Student: The target is S23 ribosomal protein: METSFLSQKGNYRNLIAYQKAECIYDITYYFAHHFLDRNDRTIDQMIQAAHSGKQNIAEGCAASTTSAETEIKLVNVARASLQELLIDYEDYLRVRNLIKWNVNDKNAIITRRVCAKHNESAFYRNAIQIRTDETIANIAITLIYQEDVLLRKYLNHIKDDFVKHGGIREQMTRARIEYRNKQ

The starting minibinder is: MTKEEVLDKLSELAKDPENQDEFVELAEENYDILLENADEMGKVYDYINWDKIDDKAMRVIFEFIP

Folding the sequences together gives this model.
């Protein structure tokens, strides 16, 4: 699951975290338009939160070649946006007396296993057809939890790399010194 | 096969992790029956070894969450 998030700096489409954020976006787009009243301002708010989560990962990845500080900031904005979205799904379930599946619910166990193995948005676009709002919300919640785990690991990797190698300015200084030493 | 025959056979296959390929095949062969009766999948879940069930079987079971 984690193997590709570091392999191609600047190419966010290969990041599993980006792929999963895209899944969350596509599910949320469907959910908001199908289950919320068409005049509900929550439609735009949920879609914007999912969009911000996805876009800030892409922007963070693009910044990875120039600024670790910017990369960390953007990834943290993505995490905050996805936590807002999580609350929106939880609120939807609570006010409608629908169930947020607990960790030991069989549906939750099945969903966590499946969501861990599928990062392609087409899988979810097909899987949510003719599903209940409760089920779709719980799939989204599961993906958001898993996404936050991936983003925390991504942040830790950025921070560890920065401590070991410095920022781009420090890396360029080190490369110039190494070039001179080989002369 | 009837609904009860499919559910009983799936329950039997679920008891032994070595039968998971056959479990998947039976579920796929009877997909429409199981969809129509997804609320009764709890009977099968009682026999699953959740620690040893493989990802393919889990993916098939996911199809029956309403």

Tutor: All structures and binding effects here are computed estimates that would need confirming by experiment.

Student: Does changing the binder's methionine 58 to tyrosine improve binding?

Tutor: No, a large regression is predicted. Met58, in helix 4, lies against the target's Ile110 and Arg113, whereas the variant cannot be placed reliably on the target. A rigid ring may fit these surroundings less easily than flexible methionine. The starting design remains the reference, the design each trial builds on and is compared with.

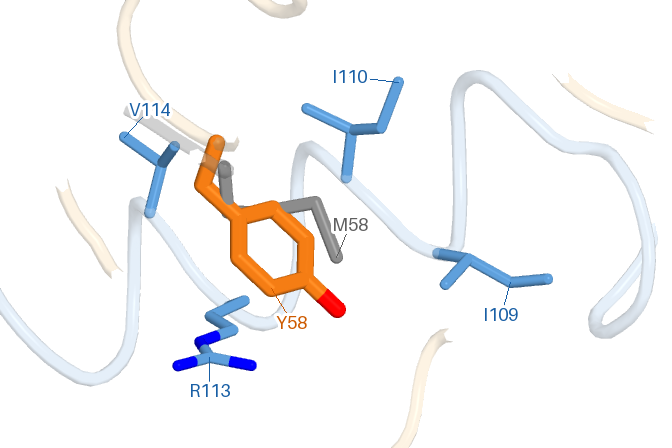
Methionine 58 to tyrosine, with the old side chain gray, the new one orange, and target residues Ile109, Ile110, Arg113 and Val114 blue. Here and below, any dashes link polar atoms that lie close in one sampled model; the text goes by what most predictions agree on, which may be fewer bonds.

Student: Tighter or looser binding after alanine 38 to arginine?

Tutor: Much tighter, by prediction. Ala38, in helix 3, has no consistent target contact, while arginine reaches far enough to hydrogen-bond to the backbone of the target's Ile130. That apparently outweighs having the target's Arg131, also positive, close by. This variant becomes the reference.

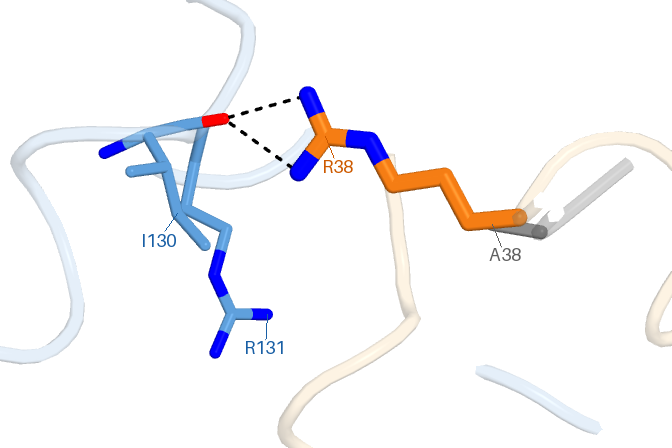
Alanine 38 to arginine, beside target Ile130 and Arg131.

Student: Is combining aspartate 55 to threonine, arginine 59 to asparagine and phenylalanine 62 to leucine harmful or helpful?

Tutor: Very harmful in the model, which finds no dependable bound arrangement. In the reference's helix 4, Asp55 forms salt bridges with target Arg113 and Lys117, Arg59 leans on target Phe123, and Phe62 nestles among target Ile110, Thr111, Val114, Phe123 and Ile139. Losing charge pairing and nonpolar bulk together probably hurts, but no single edit can be blamed. None is kept.

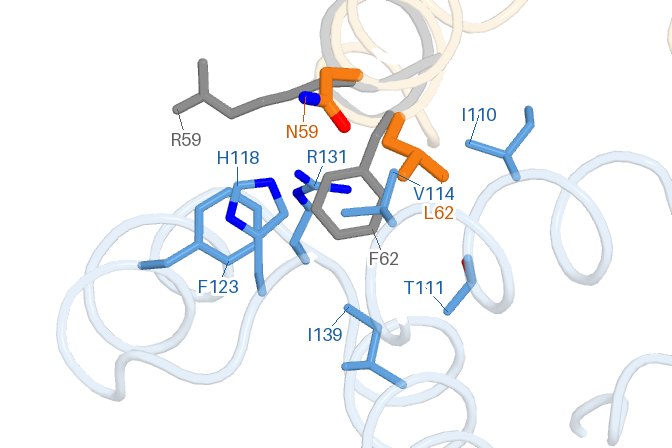
Phenylalanine 62 to leucine and arginine 59 to asparagine, overlaid on the reference's pose near target Ile110, Val114, His118 and Phe123.

Student: Is glutamate 36 to glycine deleterious to binding?

Tutor: Yes, it is predicted to be, so Glu36 stays. Neither residue at this helix 2 position keeps contact with the target, and the binder's Asp46 even gains a salt bridge to target Lys106. The contacts don't explain the loss; perhaps flexible glycine destabilizes the helix.

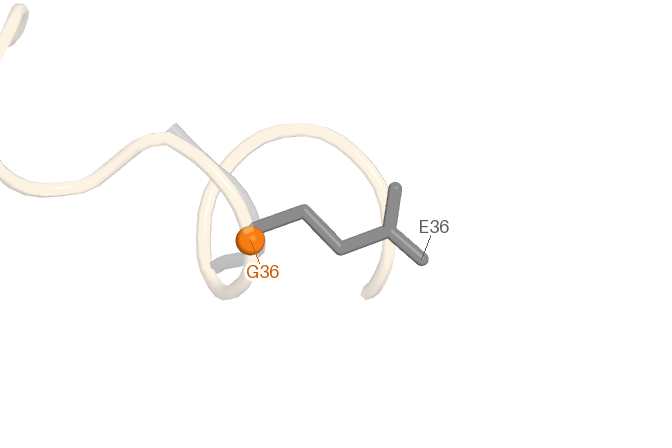
Glutamate 36 to glycine, with no target residue near enough to show.

Student: Tell me whether glutamate 63 to isoleucine affects binding.

Tutor: It seems to: predicted binding weakens, and the edit is dropped. Glu63, in helix 4, only grazes target Arg131, and isoleucine only grazes that residue and Ile130. The bridge from binder Asp46 to target Lys106 appears again, so the contacts offer no clear cause.

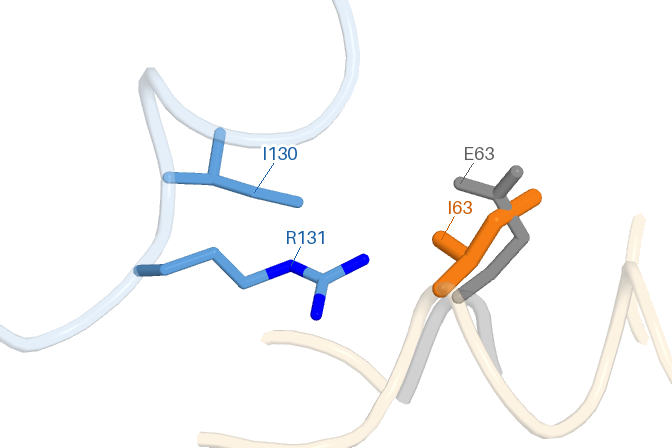
Glutamate 63 to isoleucine, near target Ile130 and Arg131.

Student: Would a variant with methionine 58 to tyrosine, arginine 59 to glutamate and isoleucine 61 to leucine outcompete the reference?

Tutor: Plausibly it would, the predictions say, and it becomes the reference. In helix 4, Tyr58 retains methionine's contacts, and Leu61 still meets target Ile110. Position 59 leaves target Phe123 to rest against and hydrogen-bond with target His118, while binder Ile53 loses its backbone hydrogen bond to target Arg113. Tyr58 fared badly alone in the starting design, so its effect seems to depend on the surrounding sequence. The credit cannot be divided among these edits.

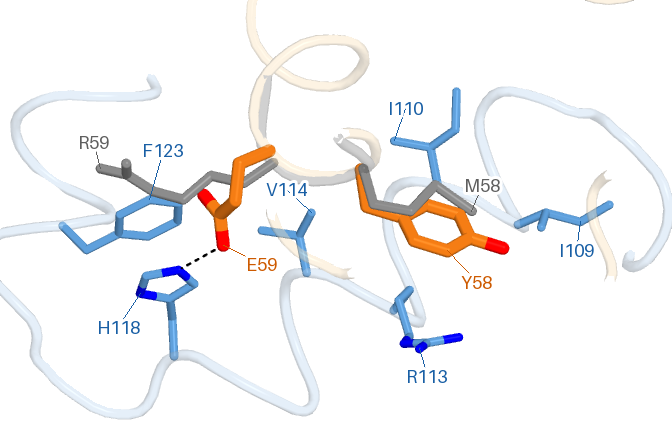
Methionine 58 to tyrosine and arginine 59 to glutamate, with target Ile110, Arg113, His118 and Phe123.

Student: Does tryptophan 50 to tyrosine represent an improvement?

Tutor: Yes, a predicted improvement, and it is carried forward. In this binder loop, Trp50 lies against target Lys106 and Ile110; tyrosine keeps both and adds Ile109. The binder's Tyr58 now also reaches Ile109, and its Asp46 pairs with Lys106. The smaller ring may let the surfaces settle closer.

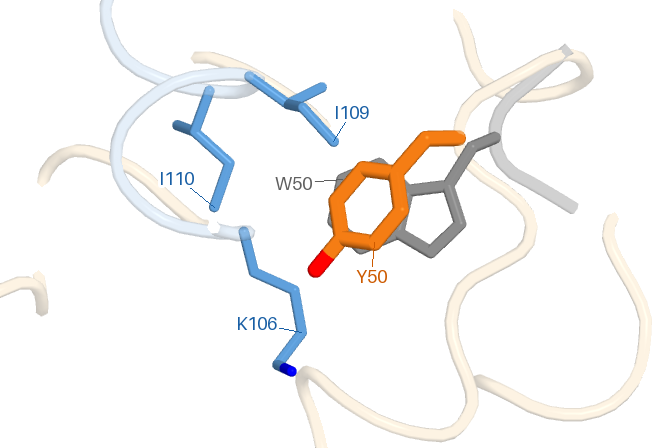
Tryptophan 50 to tyrosine, beside target Lys106, Ile109 and Ile110.

Student: Tighter or looser after tyrosine 50 to lysine, aspartate 55 to proline and glutamate 59 to glycine?

Tutor: Far looser, as modelled, so the reference stands. Lys50 gives up the ring's packing and merely brushes target Arg113. Pro55 loses the salt bridges to target Arg113 and Lys117, and Gly59 lets go of target His118. Binder Arg38 also loses its hydrogen bond. Any of these losses could matter, and new contacts from helix 3 apparently cannot compensate.

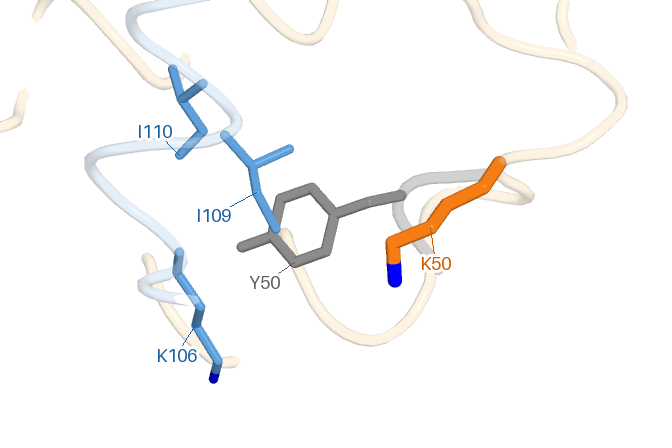
Tyrosine 50 to lysine, with target Lys106, Ile109 and Ile110.

Student: Is aspartate 54 to tyrosine harmful or helpful to the complex?

Tutor: Harmful, by prediction, so Asp54 stays. This loop residue only skims target Arg113, and tyrosine finds no lasting partner. Such sparse contacts explain little, though a negative charge may be useful near that arginine.

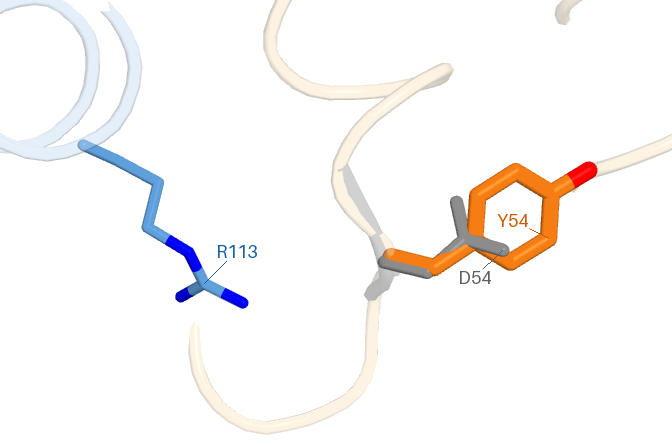
Aspartate 54 to tyrosine, near target Arg113.

Student: Is glycine 42 to glutamine, together with glutamate 63 to threonine, deleterious?

Tutor: No, the pair is computed to be advantageous and joins the reference. Gly42, in helix 3, has no regular partner, whereas glutamine's amide hydrogen-bonds to target Asn107. Thr63, like glutamate, hardly meets target Arg131. The new bond or a steadier helix could explain the gain, but neither edit is tested alone.

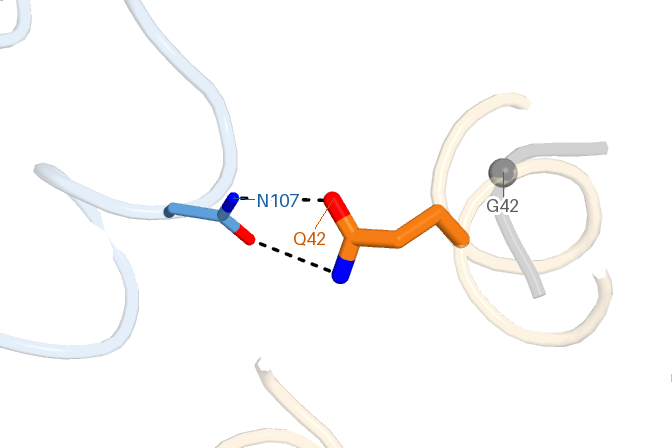
Glycine 42 to glutamine, beside target Asn107.

Student: Tell me whether phenylalanine 62 to tyrosine affects binding.

Tutor: It doesn't appear to: predicted binding is about the same, and Phe62 stays. Tyrosine still sits against target Val114, Phe123, Arg131 and Ile139 and keeps the backbone hydrogen bond to Arg131. It loses target Ile110 and Thr111, and binder Glu59 no longer rests against target His118. Retaining the aromatic ring seems to preserve enough of the fit.

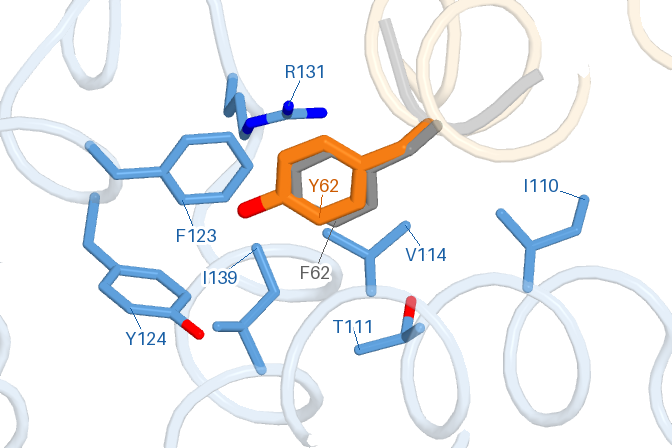
Phenylalanine 62 to tyrosine, among target Ile110, Val114, Phe123, Arg131 and Ile139.

Student: Would tyrosine 50 to isoleucine plus isoleucine 65 to serine outcompete the reference?

Tutor: No, it is expected to lose by a wide margin, and neither edit is kept. Ile50 retains tyrosine's partners. Ile65, in the binder's closing loop, fits against target Trp101, Asn107, Ile110 and Thr135; small, polar serine abandons them and adds a hydrogen bond to target Arg131. Binder Gln42 also loses its bond to Asn107. The lost packing at 65 is the likelier cause, though it is not isolated.

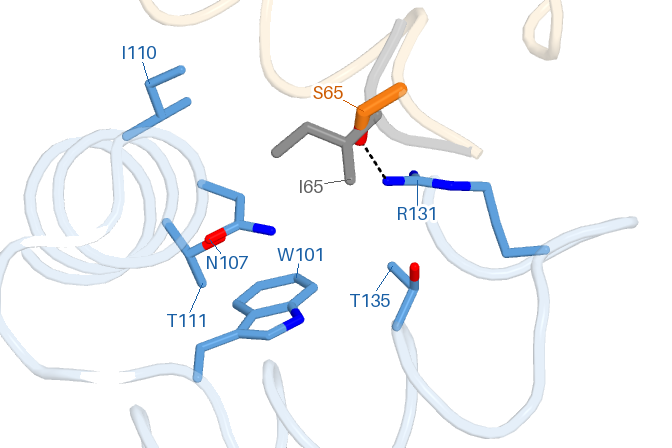
Isoleucine 65 to serine, with target Trp101, Asn107, Ile110, Arg131 and Thr135.

Student: Is aspartate 46 to phenylalanine an improvement?

Tutor: No, a predicted regression. Asp46, in helix 3, forms a salt bridge with target Lys106, which phenylalanine scarcely reaches. An uncharged ring is probably a poor substitute for that pairing, and Asp46 remains.

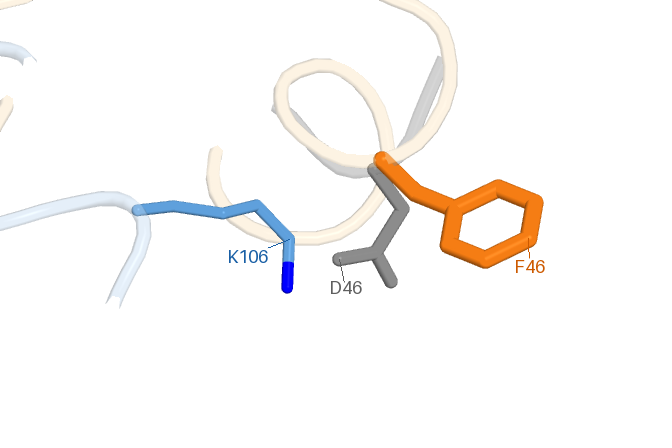
Aspartate 46 to phenylalanine, beside target Lys106.

Student: Tighter or looser after phenylalanine 62 to aspartate?

Tutor: Much looser in the prediction, with no trustworthy placement on the target. Phe62 fills a largely nonpolar site that includes target Ile110, Val114, Phe123 and Ile139. Aspartate would presumably leave a gap there and bury a charge away from water. The reference is unchanged.

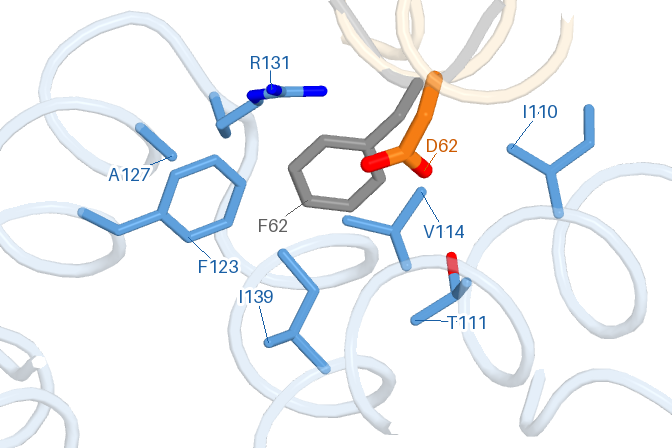
Phenylalanine 62 to aspartate, overlaid on the reference's pose among target Ile110, Val114, Phe123 and Ile139.

Student: Is glutamine 42 to arginine harmful or helpful?

Tutor: Harmful, as computed, so Gln42 stays. Arginine still hydrogen-bonds to target Asn107, and binder Pro66 gains a backbone bond to target Thr132. However, binder Leu35 and Arg38 lose their hold on target Ile130, and binder Tyr45 comes off target Lys106. The longer, positive side chain may shift how the binder sits.

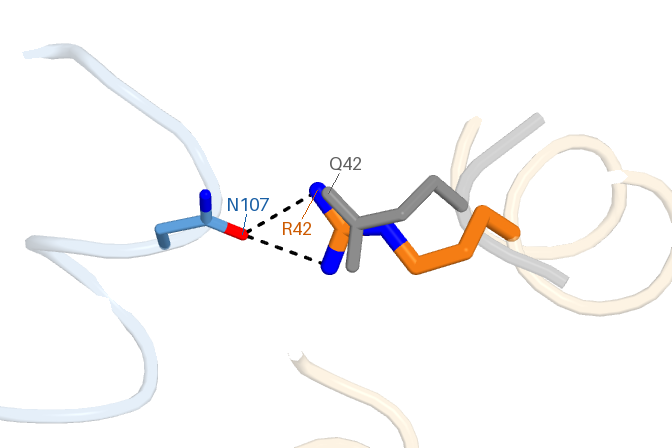
Glutamine 42 to arginine, beside target Asn107.

Student: Is glutamate 59 to proline with leucine 61 to tyrosine deleterious?

Tutor: Yes, strongly so by prediction, and both are discarded. Pro59 loses the contacts with target His118 and, lacking a backbone amide hydrogen, may distort helix 4. Tyr61 still meets target Ile110. Binder Tyr58 gains a hydrogen bond to target Arg113 but leaves Ile109, and binder Leu35 leaves target Ile130. Either edit could contribute.

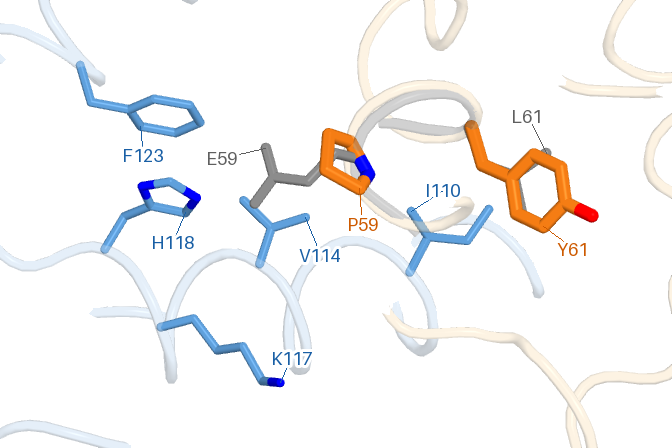
Glutamate 59 to proline and leucine 61 to tyrosine, with target Ile110, Val114, Lys117, His118 and Phe123.

Student: Which design is best overall?

Tutor: The current reference, predicted to bind far better than the start, with a confidently modelled interface. It carries Arg38, Gln42, Tyr50, Tyr58, Glu59, Leu61 and Thr63.

Its sequence is: MTKEEVLDKLSELAKDPENQDEFVELAEENYDILLENRDEMQKVYDYINYDKIDDKAYEVLFTFIP

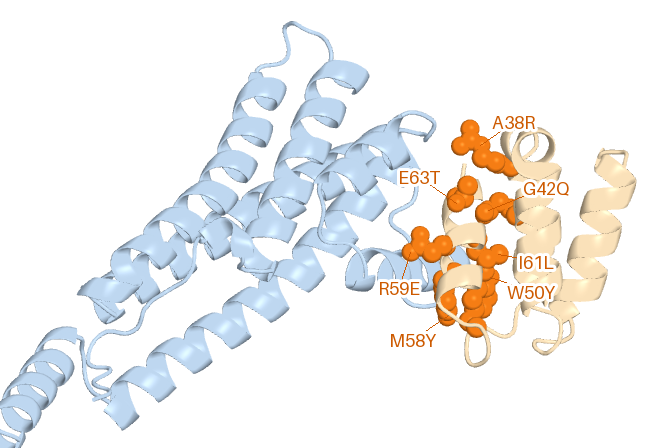
The final complex, with the target pale blue, the binder pale orange, and side chains that differ from the start as orange spheres.

Student: What does this target want from a binder?

Tutor: The predictions favor a nonpolar core around the target's Ile110. On the binder, that means an aromatic ring at 62, either phenylalanine or tyrosine, and probably a bulky hydrophobic residue at 65. Tyrosine is preferred to tryptophan at 50. Tyr45, Tyr58 and Leu61 complete the cover, though Tyr58 is favored only in the company of other edits.

Around that core, they favor matched polar partners: aspartate at 46 for target Lys106, aspartate at 55 for target Arg113 and Lys117, arginine at 38 for the backbone of target Ile130, glutamine at 42 for target Asn107, and glutamate at 59 for target His118. Support for 55 and 59 comes only from combined edits.

They disfavor aspartate at 62, arginine at 42, aromatic rings replacing the acids at 46 and 54, and variants that put glycine or proline into helices. Even positions with little target contact, such as 36 and 63, call for care.